The target was a bacterial DUF1543 domain-containing protein.

Target sequence: MKLYLVHCGYYDPEISQGIYEFHVNFMVAAENFEMARANVKEKPEFKTKRMHVDGAQELEAVDGYRIELNSDASLAGESRVTPLHHRDLAPKKPIPSTS

Starting antibody Fv, with heavy chain (HC) and light chain (LC) each numbered sequentially: VH: QVQLVQSGAEVKKPGSSVKVSCKASGGTSLNSQYSWVRQAPGQGLEWMGWIYMDNGQTNYAQKFQGRVIITADESSNTAYMELNSLKSEDTAVYYCAKQMPYIFIGGTWQEQKALGIWGQGTMVTVSS VL: DIVLTQTPLSLPVSLGDQASISCRSSQSVVDSNGNTFLHWYLQKPGQSPKLLIYKVSNRFSGVPDRFSGSGSGTDFTLKISRVEAEDLGVYFCSQVGPGDIITFGAGTKLELK

Predicted structure:
Amino acid sequence: MKLYLVHCGYYDPEISQGIYEFHVNFMVAAENFEMARANVKEKPEFKTKRMHVDGAQELEAVDGYRIELNSDASLAGESRVTPLHHRDLAPKKPIPSTS
Amino acid sequence: QVQLVQSGAEVKKPGSSVKVSCKASGGTSLNSQYSWVRQAPGQGLEWMGWIYMDNGQTNYAQKFQGRVIITADESSNTAYMELNSLKSEDTAVYYCAKQMPYIFIGGTWQEQKALGIWGQGTMVTVSS
Amino acid sequence: DIVLTQTPLSLPVSLGDQASISCRSSQSVVDSNGNTFLHWYLQKPGQSPKLLIYKVSNRFSGVPDRFSGSGSGTDFTLKISRVEAEDLGVYFCSQVGPGDIITFGAGTKLELK
Repeated sequence: MKLYLVHCGYYDPEISQGIYEFHVNFMVAAENFEMARANVKEKPEFKTKRMHVDGAQELEAVDGYRIELNSDASLAGESRVTPLHHRDLAPKKPIPSTS
Repeated sequence: QVQLVQSGAEVKKPGSSVKVSCKASGGTSLNSQYSWVRQAPGQGLEWMGWIYMDNGQTNYAQKFQGRVIITADESSNTAYMELNSLKSEDTAVYYCAKQMPYIFIGGTWQEQKALGIWGQGTMVTVSS
Repeated sequence: DIVLTQTPLSLPVSLGDQASISCRSSQSVVDSNGNTFLHWYLQKPGQSPKLLIYKVSNRFSGVPDRFSGSGSGTDFTLKISRVEAEDLGVYFCSQVGPGDIITFGAGTKLELK
């Protein structure tokens, strides 16, 4: 199981008469690129915007750390992400103890 | 590495149609855009249109609008170009070619848009 | 459509010569993102075209460093520092505009004197 970054394009007929290409990236886990591509093509956004794949890369290692994916059935379903916002980077006060 | 293998030469009569195939094999295809380009004997290159294999979307050169139909069969990894109402002026070598993939460099995806891989060409002769 | 004008149409050379081929576009080929999709192809006798230079100045894989591309806006040049026999053929410039519409120059035939 490998981690892929898949770059997709689409055209919006409401913008510049549909002549400019817009892009979206998808992060997907798959056994190989063909399966990653198939996974991406099944996403609702891909179908709705009539996207196409422009490029991809496998993320094998980052900053000296190898990427390894481990299956966990409790994480099935939608991808879980923690977006970072400006307020999330501010110092937090300690949580008061419950006594 | 991806290779493009095209169907064999064809001899056609005026008013008929031709359908040329282009099968991709031998590697992982990262960019889904295929173009068709023709070259009449002793002449230059003329772009006819493209298709995205992923969704069947096409764009045609104005000159060929209404006469050319570009299709794809994703399950066989094959693109097709059909040219209708053939005239002697359509005698040419027809090439399929594949756009280079976008490359991720310096934190951004870099568009290339050049035709990096070309098929061997298919001679279509239109004669009475 | 953008028209590409190549000069010269025929370029007779001796082996070892420097060669220079011009491609001029009818309007700027720089897109709104600053990309210049101006490419060069070589078609050797009896062969399919092959990509030589992409996006003005980038050599494609396997292309010798005697080939170089330059230019901006509407004026582009392909140079061969020392012509070899394998370089003979027809050179086409190409541009890709909005909607991925492609146009080609008429070609420059590089041939022996």

All structures here were modeled, and every verdict on binding is a prediction drawn from the modeled interface, not a measurement.

The first trial combined HC D54L and HC Y102K. HC D54, in CDR-H2, formed salt bridges with target R37 and K41. HC Y102, in CDR-H3, packed against target H7, H23 and D54 and hydrogen-bonded to target E21 and the target D54 backbone. Computed binding fell sharply, and the variant could not be placed reliably. Leucine cannot form salt bridges, a plausible cause, although the two substitutions were not separated.

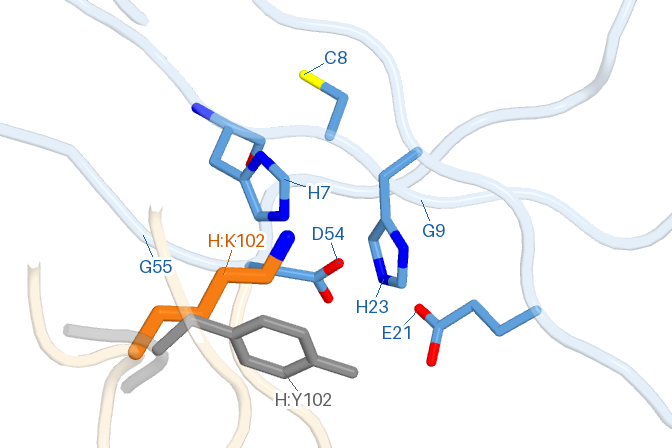
HC Y102K overlaid on the earlier pose near target H7, E21, H23 and D54, with the old side chain gray, the new one orange and target residues blue. Throughout, dashed lines are the polar contacts of just the one model drawn; the text goes by what most predictions agree on, which may be fewer bonds.

Trial 2 paired HC Y52T with LC G99M. The CDR-H2 tyrosine hydrogen-bonded to target Y11 and H52, while the CDR-L3 glycine grazed target I19. The pair was predicted to be strongly deleterious, and no dependable pose emerged. Threonine may have been too short to reach the tyrosine's partners, or methionine too bulky for the glycine's place.

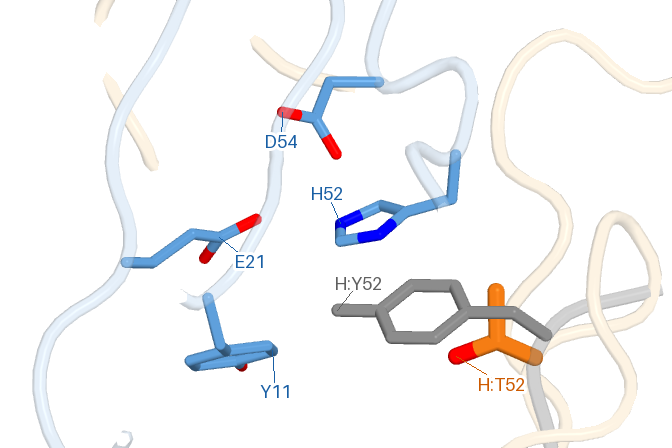
HC Y52T beside target Y11 and H52.

Trial 3 made two substitutions in CDR-H1, HC L30K and HC S32I. The leucine rested on target F33, and the serine paired its backbone with that of target V53. Together they were predicted to weaken binding greatly, leaving the pose uncertain. Lysine may have brought an unwelcome charge near target R37, or isoleucine may have crowded the backbone pairing.

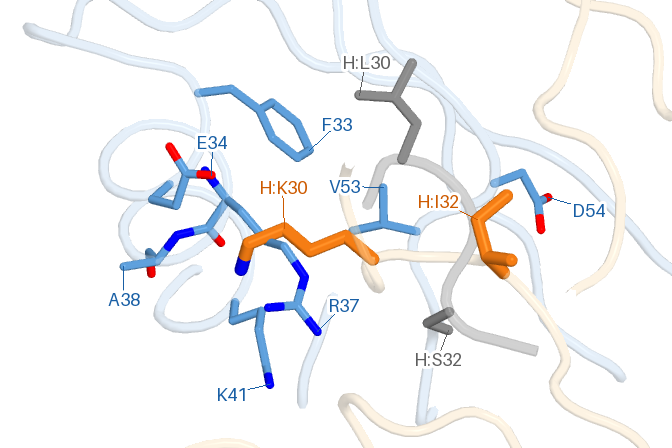
HC L30K and S32I overlaid on the earlier pose near target F33, R37 and V53.

In trial 4, LC D100N replaced a CDR-L3 aspartate that only brushed target Y11. The substitution was predicted to be neutral. The asparagine hydrogen-bonded to target Y11, and HC Y102 gained a bond to target H23, but these apparently added little, and the starting design remained the baseline.

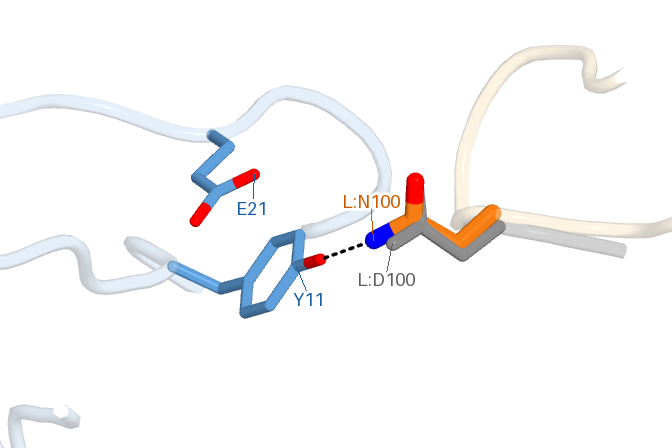
LC D100N near target Y11 and E21.

Trial 5 combined HC L30I, at the contact with target F33, and HC F104M, where a CDR-H3 phenylalanine lay against target Q57. Computed binding went up, and the pair entered the baseline. The isoleucine kept target F33, reached target G55 and made a backbone hydrogen bond to target R37. The methionine still packed on target Q57, while framework residue HC E74 lost its salt bridge to target R37. A closer fit of CDR-H1 between helix and strand may have helped, but neither substitution was tested alone.

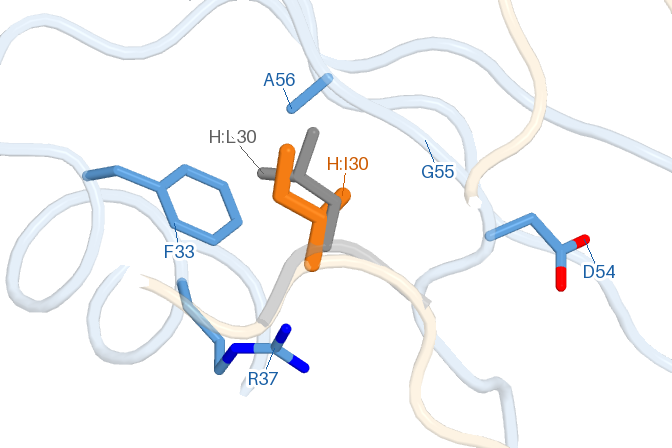
HC L30I among target F33, R37 and G55.

Trial 6 shortened that isoleucine, wedged against target F33 and G55, with HC I30V. Computed binding held steady, and the baseline kept isoleucine. Valine reproduced its contacts, although HC D54 stopped packing on target V53. Either beta-branched hydrophobic side chain seemed to fit this site.

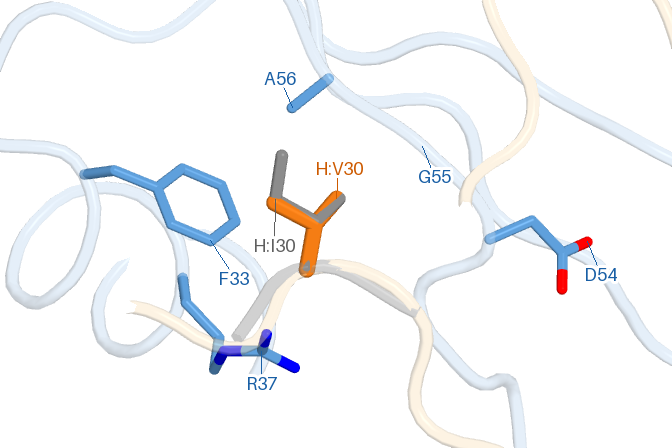
HC I30V beside target F33, R37 and G55.

HC E111I, in trial 7, removed a CDR-H3 carboxylate lying near the like-charged target E21. It was predicted to be harmless but brought no gain, and was not kept. The isoleucine found no lasting partner, and HC Y102 lost its hydrogen bond to target E21, perhaps offsetting any relief from repulsion.

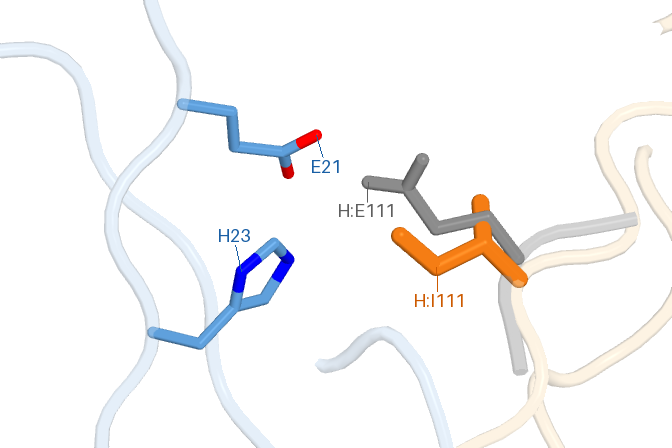
HC E111I near target E21 and H23.

Trial 8 introduced HC Y102S, removing the ring that lay against target H7, H23 and D54. This was predicted to strengthen binding and joined the baseline. Serine preserved the packing and backbone pairing with target D54, and HC E111 now hydrogen-bonded to target H23, though it also approached the negative target D54. The backbone appeared to matter more than the ring here, and a small side chain may have given HC E111 room to reach the histidine.

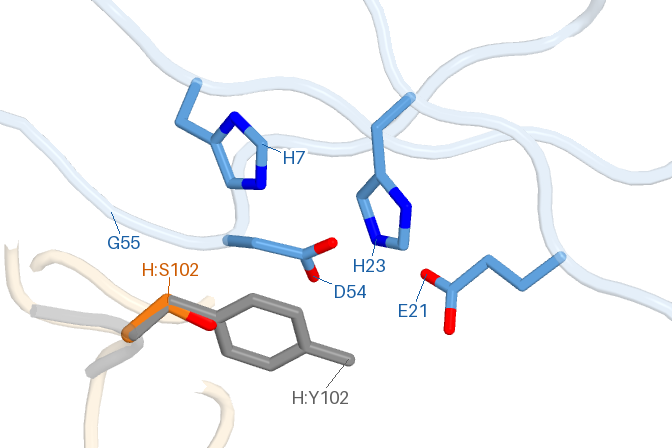
HC Y102S near target H7, H23 and D54.

In trial 9, HC M53R altered a CDR-H2 residue with no persistent target contact. The predicted effect was neutral, so methionine stayed. Arginine formed a salt bridge with target E34 but also sat near target R37, and HC D54 lost its backbone hydrogen bond to target K41. On a helix carrying both charges, attraction and repulsion may have canceled.

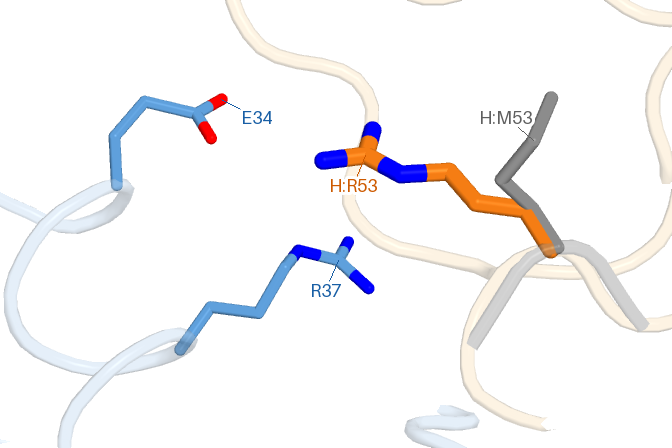
HC M53R near target E34 and R37.

Trial 10 tested LC P98A, at a CDR-L3 proline in glancing contact with target I19. Neither computed binding nor the baseline changed appreciably. Alanine touched the same residue just as lightly, suggesting that the proline ring contributed little.

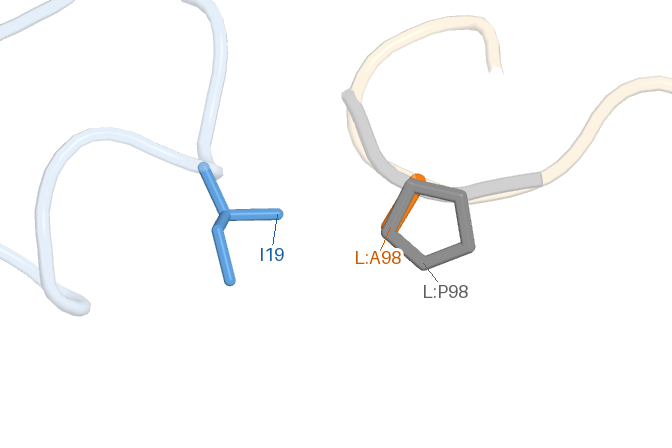
LC P98A beside target I19.

Trial 11 added a methyl group with HC S32T, at the backbone pairing with target V53. The substitution was predicted to be neutral and was set aside. Threonine only skimmed target R37 and V53, and the pairing disappeared, as did hydrogen bonds from HC N31, Y52 and D54 to target D54, Y11 and K41, respectively. The contacts did not explain why these losses cost so little.

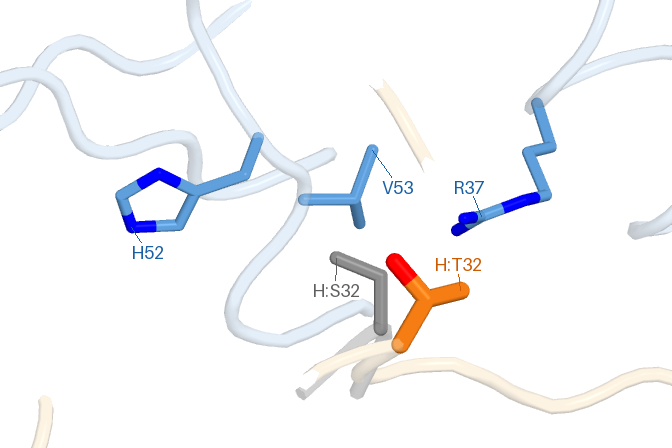
HC S32T near target R37, H52 and V53.

HC N55R followed in trial 12. This CDR-H2 asparagine hydrogen-bonded to the backbone of target R50 and M51 and packed against R50. Computed binding dropped steeply, with no trustworthy pose. A short amide suits exposed loop backbone, whereas arginine probably overshot those partners and brought positive charge toward target R50.

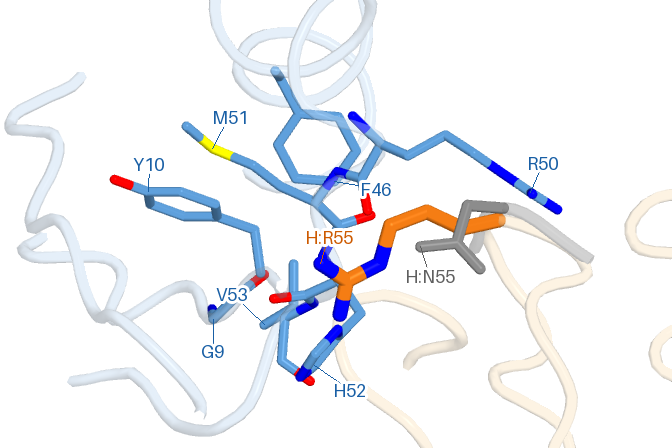
HC N55R overlaid on the earlier pose near target R50, M51 and H52.

Trial 13 made HC D54S. Besides its salt bridges to target R37 and K41, the aspartate packed on target H52 and hydrogen-bonded to the backbone of target V53. The substitution was predicted to be very harmful, and the complex was no longer modeled with confidence. Serine is polar but short and uncharged, so the loss of charge pairing was a likely cause.

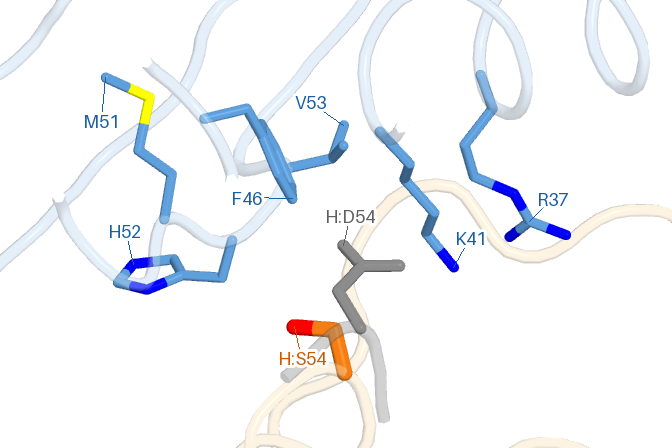
HC D54S near target R37, K41, H52 and V53.

Trial 14 placed a longer side chain at the same contact with target R37 and K41, through HC D54Q. It was predicted to weaken binding severely and gave no settled pose. That neither a hydroxyl nor an amide could stand in suggested a need for the negative charge, perhaps together with aspartate's compact shape.

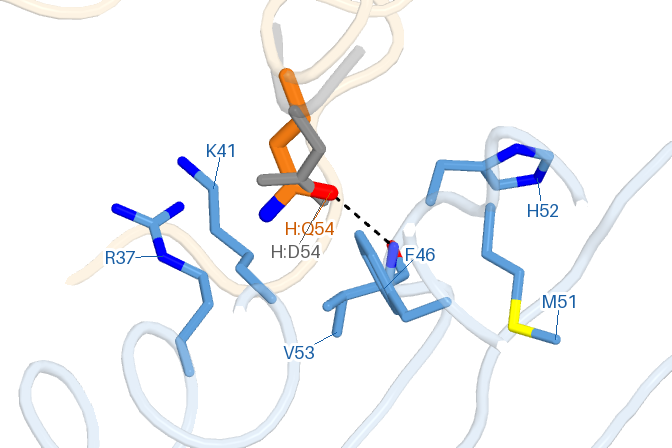
HC D54Q near target R37, K41, H52 and V53.

In trial 15, HC D54R reversed that charge, and HC W109F shrank a CDR-H3 tryptophan that covered target L5, H7, G55, A56 and Q57 and hydrogen-bonded to target N25. Computed binding went far down, and the pose was unresolved. Arginine facing target R37 and K41 could have been enough to account for this. Phenylalanine lacks the indole's breadth and hydrogen-bond donor, but its own effect remained unknown.

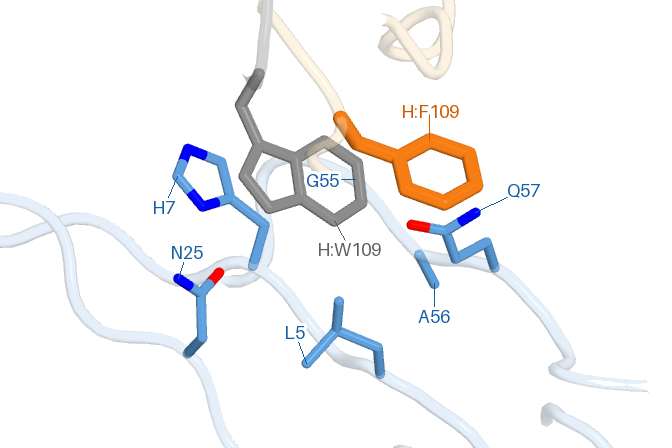
HC W109F overlaid on the earlier pose near target L5, H7, N25 and A56.

Trial 16 exchanged the methionine lying against target Q57 through HC M104K. Predicted binding was essentially unchanged, and methionine was retained. Lysine packed on the same glutamine, presumably through its aliphatic stem, so the position seemed tolerant of charge.

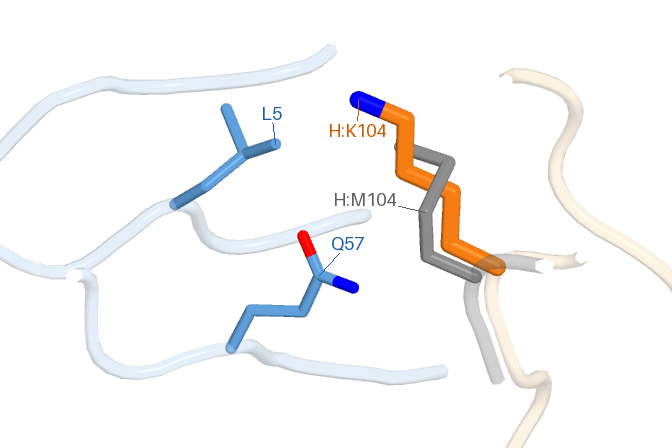
HC M104K near target L5 and Q57.

Trial 17 returned to LC D100N, now in a baseline where the aspartate lay close to the negative target E21. This time it was predicted to be beneficial, and it was carried forward. Asparagine hydrogen-bonded to target Y11 and E21. HC E111 left the vicinity of target E21, bonded to target H7 and packed on target H23, while HC N55 lost a backbone bond to target R50. Turning a repulsion into a hydrogen bond probably explained the gain. That repulsion was not seen in trial 4, which may be why the same substitution fared differently.

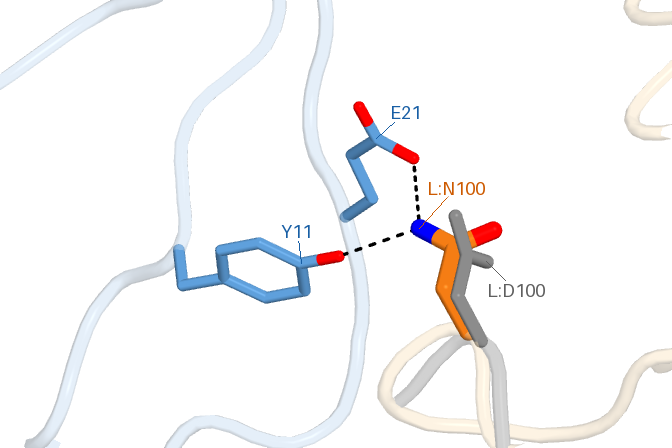
LC D100N beside target Y11 and E21.

Trial 18 tested LC P98G, at a proline that by then packed against target I19. It was predicted to be neutral and was not adopted. Glycine made only slight contact with target I19, while HC N55 regained its backbone bond to target R50. As with alanine, losing the ring appeared to matter little.

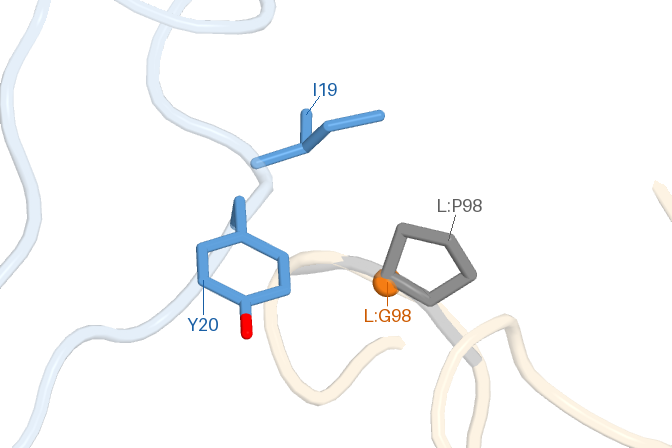
LC P98G near target I19 and Y20.

The best design came from trial 17 and carried HC L30I, Y102S and F104M with LC D100N. It was predicted to bind far better than the starting design, with moderate confidence in the modeled interface.

Final sequence: VH: QVQLVQSGAEVKKPGSSVKVSCKASGGTSINSQYSWVRQAPGQGLEWMGWIYMDNGQTNYAQKFQGRVIITADESSNTAYMELNSLKSEDTAVYYCAKQMPSIMIGGTWQEQKALGIWGQGTMVTVSS VL: DIVLTQTPLSLPVSLGDQASISCRSSQSVVDSNGNTFLHWYLQKPGQSPKLLIYKVSNRFSGVPDRFSGSGSGTDFTLKISRVEAEDLGVYFCSQVGPGNIITFGAGTKLELK

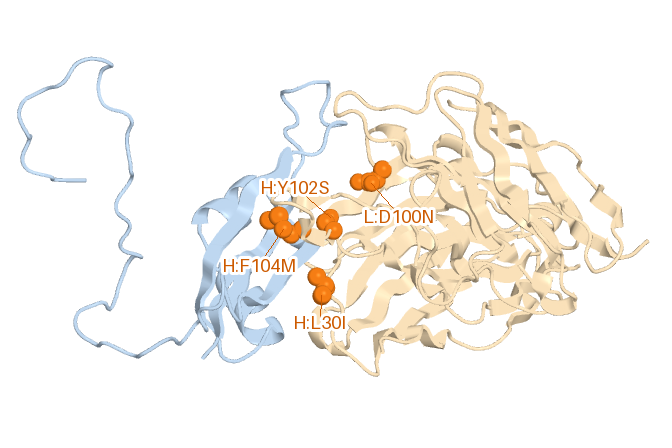
The whole final complex, with the target pale blue, the binder pale orange and side chains that differ from the start as orange spheres.

Against this target, the predictions most clearly favored aspartate at HC 54, facing target R37 and K41, and asparagine at HC 55, against the backbone of target R50 and M51. They supported a branched hydrophobic residue at HC 30 beside target F33, a small one at HC 102 that preserved backbone pairing with target D54, and a neutral amide at LC 100 once that position lay near target E21. HC Y52, against target Y11 and H52, and HC W109, across the target's strands, appeared worth keeping, although each was changed only alongside another residue. HC 53, 104 and 111 and LC 98 tolerated the replacements tried. The predictions argued against removing or reversing the charge at HC 54, putting arginine at HC 55, and leaving an acidic side chain beside target E21 where an amide could bond to it.